# Antibody Fv variants against molybdopterin synthase sulfur carrier subunit

The target was the molybdopterin synthase sulfur carrier subunit from Actinomycetes.

Target sequence: MTRVSDKVTIQVRYFAGARAAAGIQEENIALPAGATVADAARAVSERHGEKLSGVLTACSFLLDGIAVRSPATRLSDGTQLDVLPPFAGG

Starting Fv, numbered sequentially along each chain: VH: EVQLVQSGAEVKKPGASVKVSCKASGYNFAMSHIHWVRQAPGQGLEWIGGINVFVGLAFYRRKFQGRVTMTADTSTSTVYMELSSLRSEDTAVYYCARDAEGQLYFDYWGQGTLVTVSS VL: DVQVTQSPSSLSASVGDRVTITCRSSESLLDEDGYNLLSWYLHKPGKAPQLLIYEASNRASGVPDRFSGSGSGTDFTLTISSLQPEDFATYYCQQFRGWPTTFGQGTKVEIK

Folding the sequences together gives this model.
């Protein structure tokens, strides 16, 4: 019997102003198989309130600690997505 | 050199739509955070909204929600702002501005696009 | 929404004068790392706004030393130490601690 997962689960971590806007430091989210970094960003925007949606317009992202170079990067089950607002001091 | 070059002036009738373009050069557009700000005659600066080009997410000031759409085309390094159901109060100069790598201040601005709404 | 209010709304000054403009925020503009998310812009008719100061006190590239910013939390000041002919313009503060970002109503600096 062969099972095919139609979902991936990722850990999302929120930093600095994104953490304040989300009201939590981290969470797991489930997404359809084949979901991308852009899909995850949209999902967390919809899941949380207007504060996070605004902050996300200024955020960048790491996937397993590595800067995401393409919004179309596919997510693997169990990966970690870091939501990074800019660090001030510039 | 970072540059933001906007489309030319527009004259529209009430009820129409306008789509203003903002073409970016001199930096990594795919990682862009672009905002739109307008100034009506005799008024101050008013923020309309912004877009994170990388993930395609936009956030709009509530007064524009439902009338404004911001999009990006990475193949042409261009951001668009479309404003619908135009009113005379929408007569303004519209600016695009770059959020300095998401650091929440606008370091480069487009030259502005005058949109005139008159019957 | 976070509101910022400038004072004065306008002023008249001569070349060489020291000019001080204040910006007061309805909420603290300090972020989680202790940076004040307040900026100052210069705007002349027919021109794009120009960034002068970011994070309350940092001069943007190419901005002359006569411009300085100070303050923290809710109270901020832009100072022009010796006004020059090119400084007659409208000045705006902007907070970006809250969403939506908001601008002050502007301070017009005119030739006396």
């Amino acid at each position: 019997m062969t099972r095919v997962s139609d979902k991936v689960t990722i850990q999302v971590r929120y930093f600095a102003g994104a953490r304040a806007a989300a009201g939590i430091q981290e969470e797991n989210i489930a997404l359809p198989a084949g979901a991308t970094v852009a899909d995850a960003a949209r999902a967390v925007s919809e899941r949380h309130g207007e504060k996070l949606s605004g902050v996300l317009t200024a955020c960048s992202f790491l996937l397993d600690g590595i800067a995401v170079r393409s919004p179309a990067t596919r997510l693997s089950d169990g990966t970690q997505l870091d939501v990074l607002p800019p660090f001030a001091g510039g | 050199e970072v540059q933001l070059v906007q489309s030319g002036a527009e004259v529209k009738k009430p009820g129409a739509s306008v789509k203003v373009s903002c073409k970016a050069s001199g930096y990594n557009f795919a990682m862009s955070h672009i905002h739109w700000v307008r100034q009506a005659p005799g008024q101050g600066l008013e923020w309309i909204g912004g877009i994170n080009v990388f993930v395609g997410l936009a956030f709009y000031r509530r007064k524009f929600q439902g009338r404004v759409t911001m999009t990006a085309d990475t193949s042409t390094s261009t951001v668009y702002m479309e404003l619908s159901s135009l009113r005379s109060e929408d007569t303004a100069v519209y600016y695009c501005a770059r959020d300095a790598e998401g650091q929440l201040y606008f370091d480069y601005w487009g030259q502005g696009t005058l949109v005139t709404v008159s019957s | 929404d976070v509101q910022v209010t400038q004072s004065p709304s306008s002023l008249s000054a001569s070349v060489g004068d020291r000019v001080t403009i204040t910006c007061r925020s309805s909420e603290s503009l300090l972020d989680e790392d202790g940076y004040n998310l307040l900026s100052w812009y210069l705007h002349k008719p027919g021109k794009a706004p120009q960034l002068l100061i970011y994070e309350a006190s940092n001069r943007a590239s190419g901005v002359p030393d006569r411009f300085s910013g100070s303050g923290s939390g809710t109270d901020f000041t832009l100072t022009i130490s010796s006004l020059q002919p090119e400084d007659f313009a409208t000045y705006y503060c902007q907070q970006f601690r809250g969403w939506p970002t908001t601008f002050g109503q502007g301070t017009k600096v005119e030739i006396k």

Nothing here was measured in an experiment: both the structures and the effects on binding are computational predictions.

## CDR-H2 and the light-chain loops

The first candidate combined VH F59H in CDR-H2 with VL D31N in CDR-L1, and was predicted to engage the target more strongly than the starting Fv. VH Phe59 had rested against target Glu50, Ser53 and Gly54. Histidine covered the same helical patch and added a hydrogen bond to target Ser53, which a phenyl ring cannot supply. VL Asp31 had only grazed target Ala88, and the asparagine made no lasting contact. Elsewhere, VL Glu32 came away from target Ala16, and VL Trp99 stopped packing against target Thr57. The hydrogen bond was a plausible source of the gain, but neither replacement was tested alone. Both were kept, and this candidate became the reference, meaning the best design so far and the one on which the next was built.

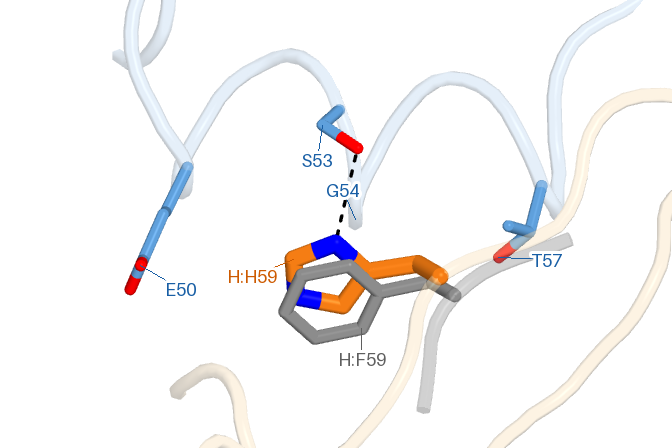
VH F59H beside target Glu50, Ser53, Gly54 and Thr57, with the old side chain in gray, the new one in orange and the target's residues in blue. Only one of the repeated predictions is pictured each time, with dashes for its possible hydrogen bonds; the text counts only contacts that most of the models share.

With VL D33E in CDR-L1, the modelled hold on the target was firmer than the reference's. The aspartate had hardly reached target Phe87, whereas glutamate lay against it. Since the charge was unchanged, the extra methylene probably helped by providing reach and a little more nonpolar surface for the ring. VH Leu104 also settled onto target Pro86, and VH His59 gained a hydrogen bond to the backbone of target Gly54. The replacement was carried forward.

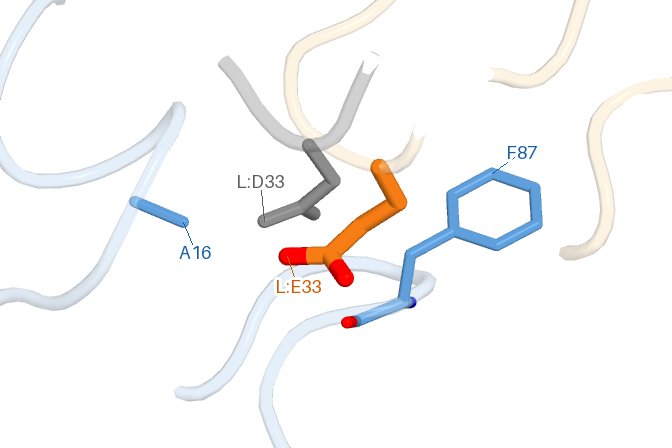
VL D33E with target Ala16 and Phe87.

VL E55D, in CDR-L2, was predicted to be detrimental to binding. The glutamate had merely brushed target Phe87 in the reference, while aspartate met target Ala88 and hydrogen-bonded to the backbone of target Gly89. VL Tyr35 picked up those same two residues. In exchange, VL Tyr35 and VH Gln103 both lost their packing with target Phe87, and VH His59 lost its bond to the backbone of target Gly54. Contacts with the small, probably mobile residues of the target's tail seemed a poor trade for covering an aromatic ring. VL Glu55 stayed.

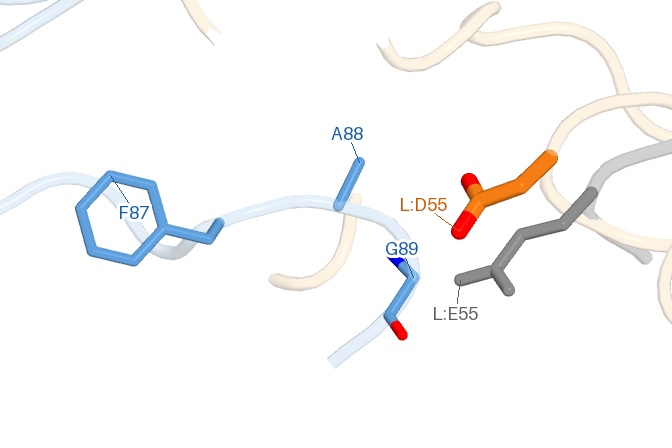
VL E55D with target Phe87, Ala88 and Gly89.

Applied to the reference, VH L57Q in CDR-H2 strongly disfavored binding in the calculation. The leucine had fitted against target Ala41, Arg42 and Leu56, a helical surface where even arginine offers an aliphatic stem. The glutamine variant could not be placed reliably, so it had no new contacts to interpret. The likely problem was a polar amide on a patch suited to hydrocarbon, and the reference kept its leucine.

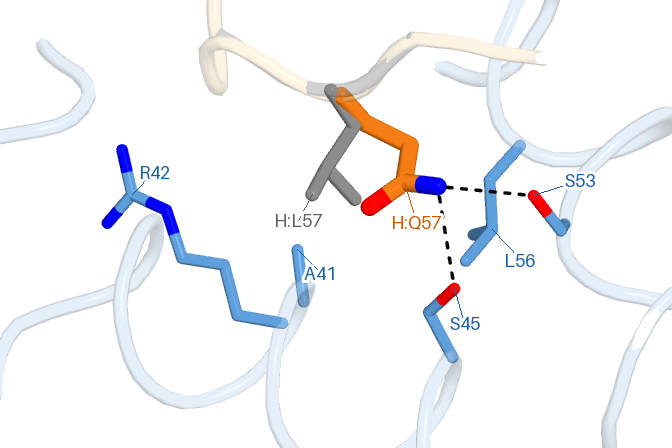
VH L57Q with target Ala41, Arg42, Ser45, Ser53 and Leu56.

## CDR-H3 and CDR-L3 around target Ala58

The candidate carrying VH G102V in CDR-H3 fell far short of the reference in predicted binding. The glycine had sat just within reach of target Ala58 and Pro86, and with valine no dependable complex emerged. A branched side chain may have found no room there, or the loop may have needed a backbone shape that glycine adopts easily. Sparse contacts evidently did not make the position free to change, and glycine was retained.

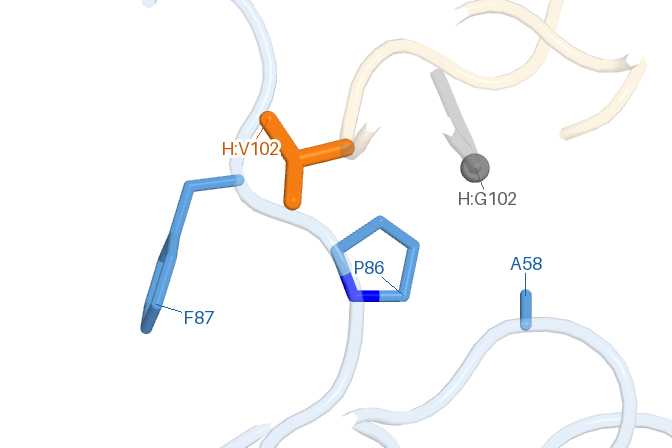
VH G102V with target Ala58, Pro86 and Phe87.

The model suggested that VL W99G, in CDR-L3, severely hindered recognition of the target. The tryptophan had covered target Gly54 and Val55 and formed hydrogen bonds with the target's Gly54 backbone and Thr57. Without it, the binding arrangement became uncertain. A glycine in a helix leaves a shallow surface that a flat ring can approach closely, so removing the indole probably took away a main support of the interface. The candidate was dropped.

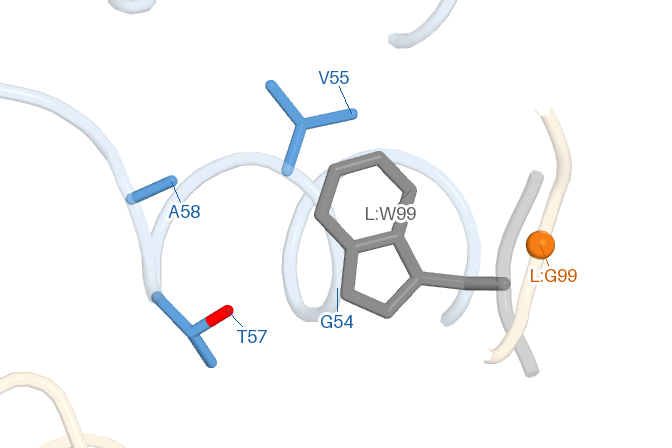
VL W99G with target Gly54, Val55, Thr57 and Ala58.

The VH D99L variant, altered in CDR-H3, was computed to engage the target more strongly than the reference did. The aspartate had made no consistent contact, but leucine reached target Ala58. Its neighbors adjusted too: VL Trp99 also met target Ala58, while VH His33 packed against target Thr57 and moved its hydrogen bond from that residue's backbone to the backbone of target Cys59. Contacts of VH Leu57 with target Leu56 and of VL Tyr35 with target Phe87 were lost. Leucine presumably suited the alanine's methyl group better than a carboxylate, which is costly to strip of water. This candidate became the reference.

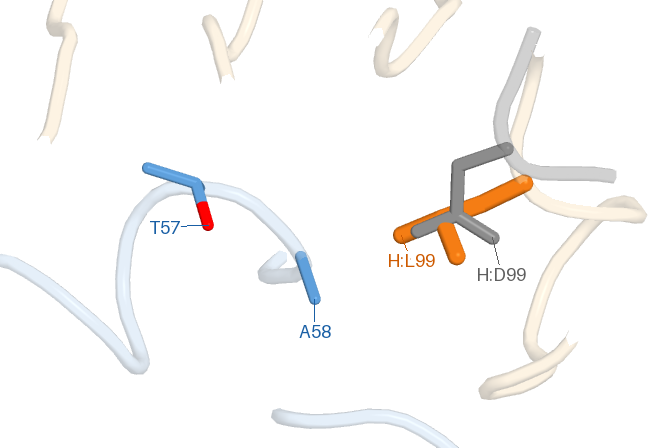
VH D99L with target Thr57 and Ala58.

Judged against that reference, VH L104T in CDR-H3 gave a looser predicted hold. Threonine touched target Pro86, as leucine had. VH Met31 even gained a contact with target Arg69, and VH Gly102 formed a main-chain hydrogen bond with target Phe87, but VL Trp99 lost target Ala58. The contacts did not clearly explain the result, though a smaller, more polar side chain may have covered the proline less well. VH Leu104 remained.

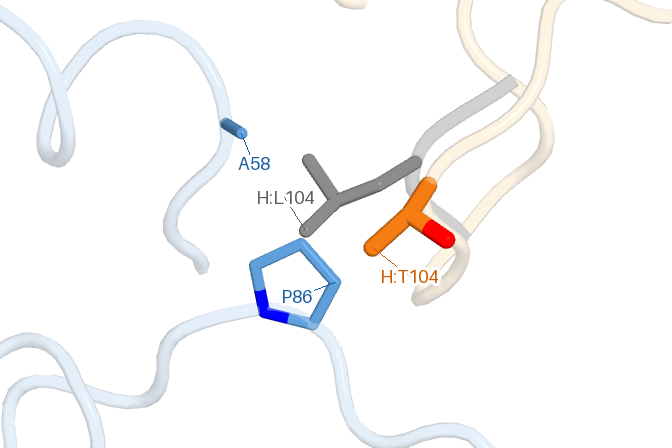
VH L104T with target Ala58 and Pro86.

## The loops near target Phe87

VL L37M, in CDR-L1, was predicted to be neutral for binding. The leucine had no stable partner on the target in this reference. Methionine extended to target Ala88, and the main-chain hydrogen bond between VH Gly102 and target Phe87 appeared again. These additions at the edge of the site apparently counted for little, and the reference was unchanged.

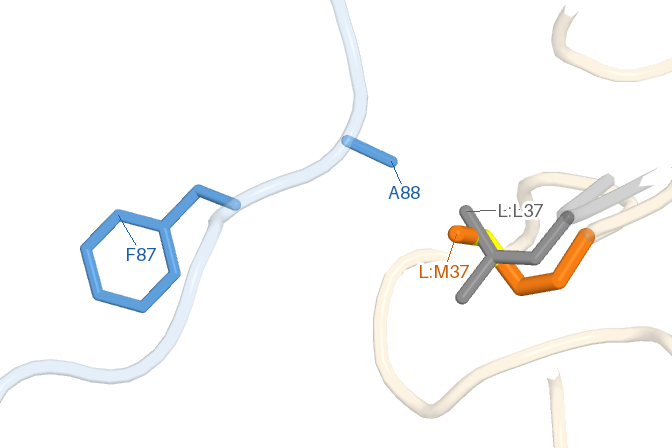
VL L37M with target Phe87 and Ala88.

At the same position, VL L37D was also binding-neutral in the model. Like leucine, aspartate stayed out of regular contact with the target. Tolerance of both a nonpolar and a charged replacement suggested that little depended on this side chain in that background. Leucine was left in place.

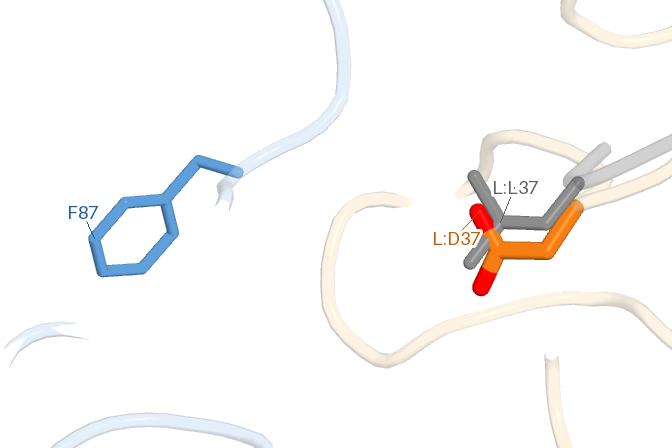
VL L37D with target Phe87.

The candidate carrying VH Q103G in CDR-H3 outperformed the reference in predicted binding. Glutamine and glycine alike only skimmed target Pro86 and Phe87, so the differences lay elsewhere. VH Leu104 and VL Tyr35 closed onto target Phe87, and VH His35 gained a hydrogen bond to the backbone of target Thr57, although VH Asn52 stopped packing against that threonine. Removing the side chain, or freeing the backbone, may have let the surrounding residues seat better. The glycine was carried forward.

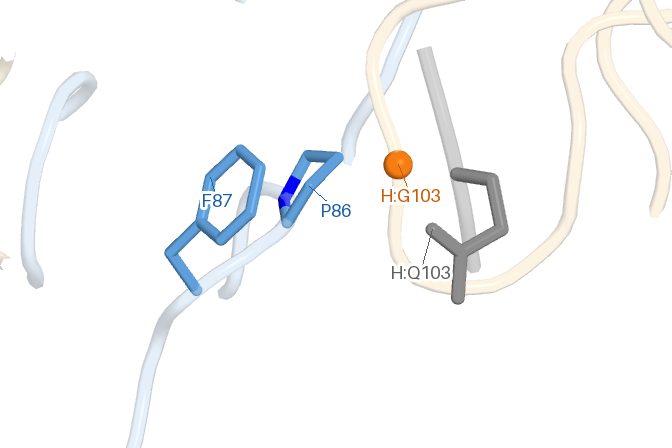
VH Q103G with target Pro86 and Phe87.

## CDR-H2 on the helices and CDR-L1 at the rim

On this new background, the model suggested that VH L57Q again hindered recognition, though less severely than before. Leucine had lain against target Ala41 and Arg42. Glutamine instead hydrogen-bonded to the side chain and backbone of target Ser53 and touched target Leu56, while VH Asn52 regained target Thr57. Interface hydrogen bonds must first displace bonds to water, and these apparently did not repay the lost packing. The replacement was not kept.

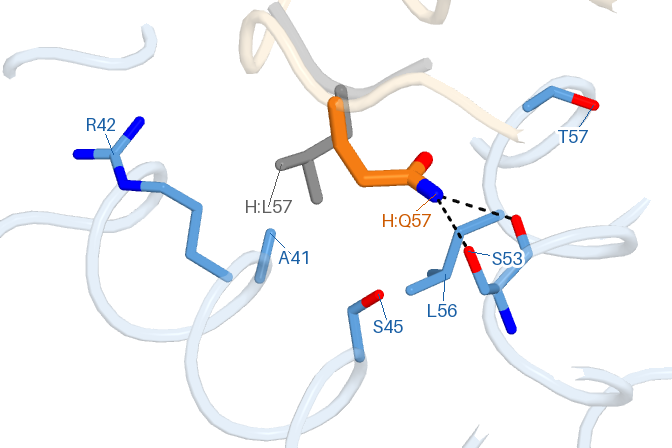
VH L57Q with target Ala41, Arg42, Ser45, Ser53, Leu56 and Thr57.

The VH L57F variant was expected to engage the target less strongly than the reference. The ring contacted target Ser45, Ser53, Leu56 and Thr57 in place of target Ala41 and Arg42. VH Asn52 again picked up target Thr57, but VH His59 lost its hydrogen bond to target Ser53. Both a polar and an aromatic replacement had now left the leucine's patch and done worse, which suggested that shape mattered as well as hydrophobicity. VH Leu57 stayed.

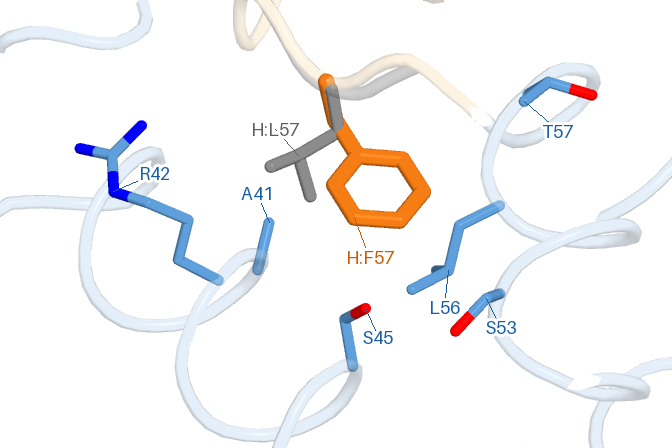
VH L57F with target Ala41, Arg42, Ser45, Ser53, Leu56 and Thr57.

With VL Y35Q in CDR-L1, the computed hold was neither firmer nor looser than the reference's. Glutamine leaned on target Phe87 just as tyrosine had, and no other contacts changed. An aromatic partner therefore seemed unnecessary at this position, perhaps because glutamine's methylenes and flat amide could also cover a ring. The reference kept its tyrosine.

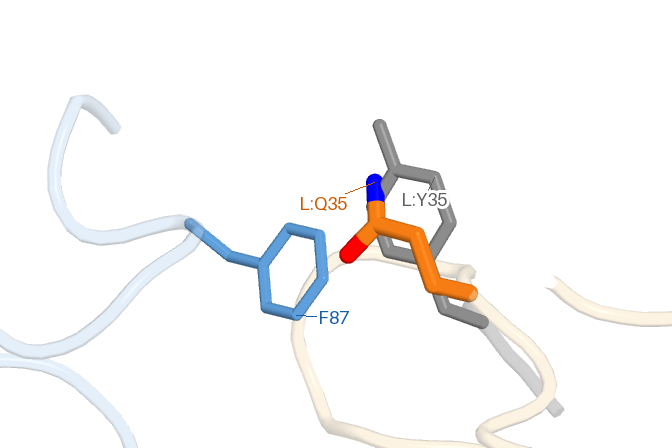
VL Y35Q with target Phe87.

VH G50L, in CDR-H2, was predicted to be highly detrimental to binding. The glycine had made only glancing contact with target Thr57, and the leucine variant yielded no trustworthy placement. Crowding was a reasonable guess, since VH His33 and VH His35 already engaged that threonine and a bulky addition could have disturbed them. The candidate was set aside.

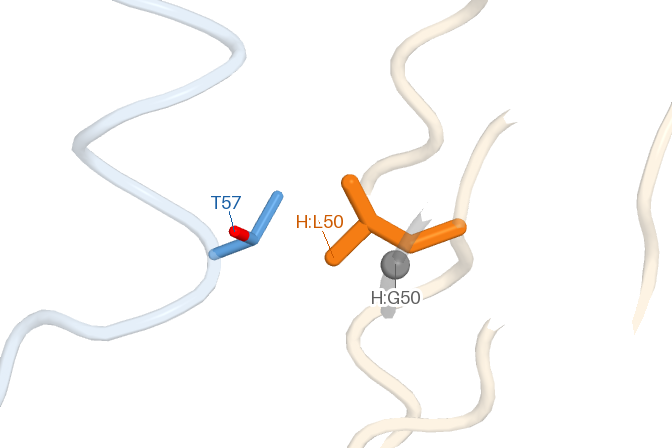
VH G50L with target Thr57.

## The target's helix from Ser53 to Ala58

Applied together to the reference, VH H59N and VL W99S strongly disfavored modelled binding. The asparagine preserved the hydrogen bond to target Ser53 and the packing with target Ser53 and Gly54, but no longer reached target Glu50. The serine retained none of the tryptophan's contacts with target Gly54, Val55 and Ala58. VH His35 also lost its bond to the backbone of target Thr57, while VH Asn52 gained packing with that residue. The earlier VL W99G result made the missing indole the likelier cause, although a cost from VH H59N could not be excluded. Neither was kept.

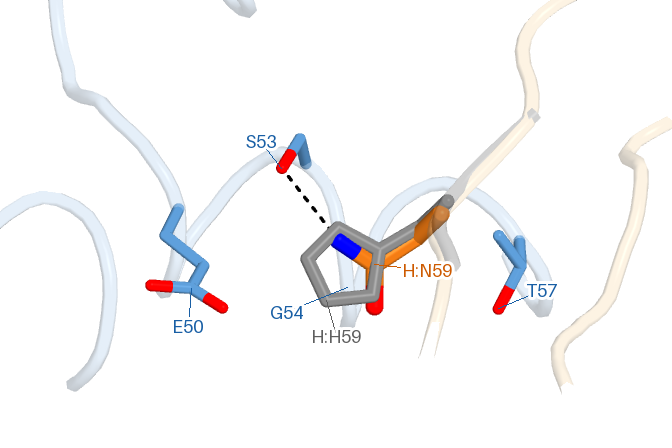
VH H59N with target Glu50, Ser53, Gly54 and Thr57.

The candidate carrying VH L99D, which restored the starting residue in CDR-H3, greatly underperformed the reference in predicted binding. Where leucine had sat against target Ala58, aspartate scarcely reached it. VH His33 and VH His35 lost their hydrogen bonds to the backbones of target Cys59 and Thr57, respectively, and VH Leu104 left target Phe87. Renewed packing of VH Asn52 with target Thr57 and a bond from VH His59 to the backbone of target Gly54 did not compensate. Having been tested in both directions, leucine appeared to support the neighboring contacts as well as making its own, and it was retained.

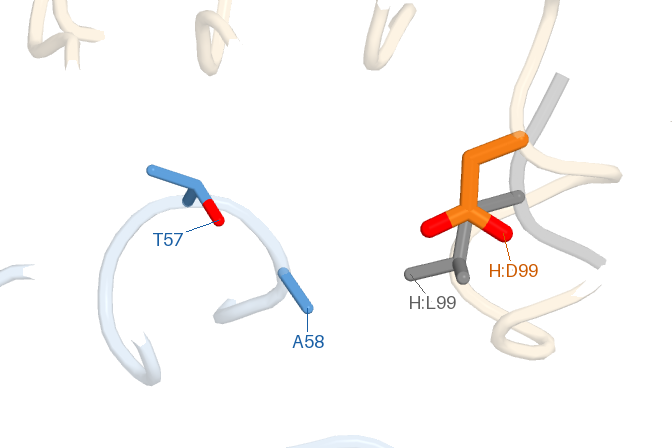
VH L99D with target Thr57 and Ala58.

## The interface as a whole

The best design carried VH F59H, D99L and Q103G together with VL D31N and D33E. It was predicted to bind far better than the starting Fv, and its interface was modelled with confidence.

Its sequence: VH: EVQLVQSGAEVKKPGASVKVSCKASGYNFAMSHIHWVRQAPGQGLEWIGGINVFVGLAHYRRKFQGRVTMTADTSTSTVYMELSSLRSEDTAVYYCARLAEGGLYFDYWGQGTLVTVSS VL: DVQVTQSPSSLSASVGDRVTITCRSSESLLNEEGYNLLSWYLHKPGKAPQLLIYEASNRASGVPDRFSGSGSGTDFTLTISSLQPEDFATYYCQQFRGWPTTFGQGTKVEIK

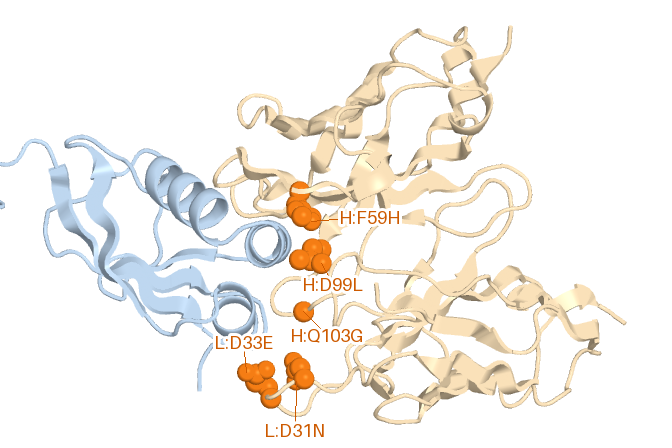
The whole final complex, with the target in pale blue, the Fv in pale orange and the side chains that differ from the start as orange spheres.

The predictions favored a binder that covered the target's Ser53 to Ala58 helix with close nonpolar packing, using a broad aromatic ring at VL Trp99 and an aliphatic side chain at VH Leu99. Around these, VH His33, His35 and Asn52 supplied hydrogen bonds to the target's backbone. VH His59 offered a polar ring to target Ser53, and framework residue VH Arg62 formed a salt bridge with target Glu50. Leucine was preferred at VH position 57, against target Ala41 and Arg42. Next to it, VH Phe54 covered target Phe61 and the Val68 to Pro71 loop, and VH Val55 met target Ala38, Ala41 and Phe61, though neither position was varied.

At target Pro86 and Phe87, the predictions favored a nonpolar VH Leu104, a glycine at VH position 103, and glutamate over aspartate at VL positions 33 and 55. VL positions 35 and 37 tolerated the replacements tried. The changes the predictions argued against most were bulk at VH Gly50 or Gly102, a small residue in place of VL Trp99, an acid at VH position 99, and trading the fitted packing of VH Leu57 for polar contacts.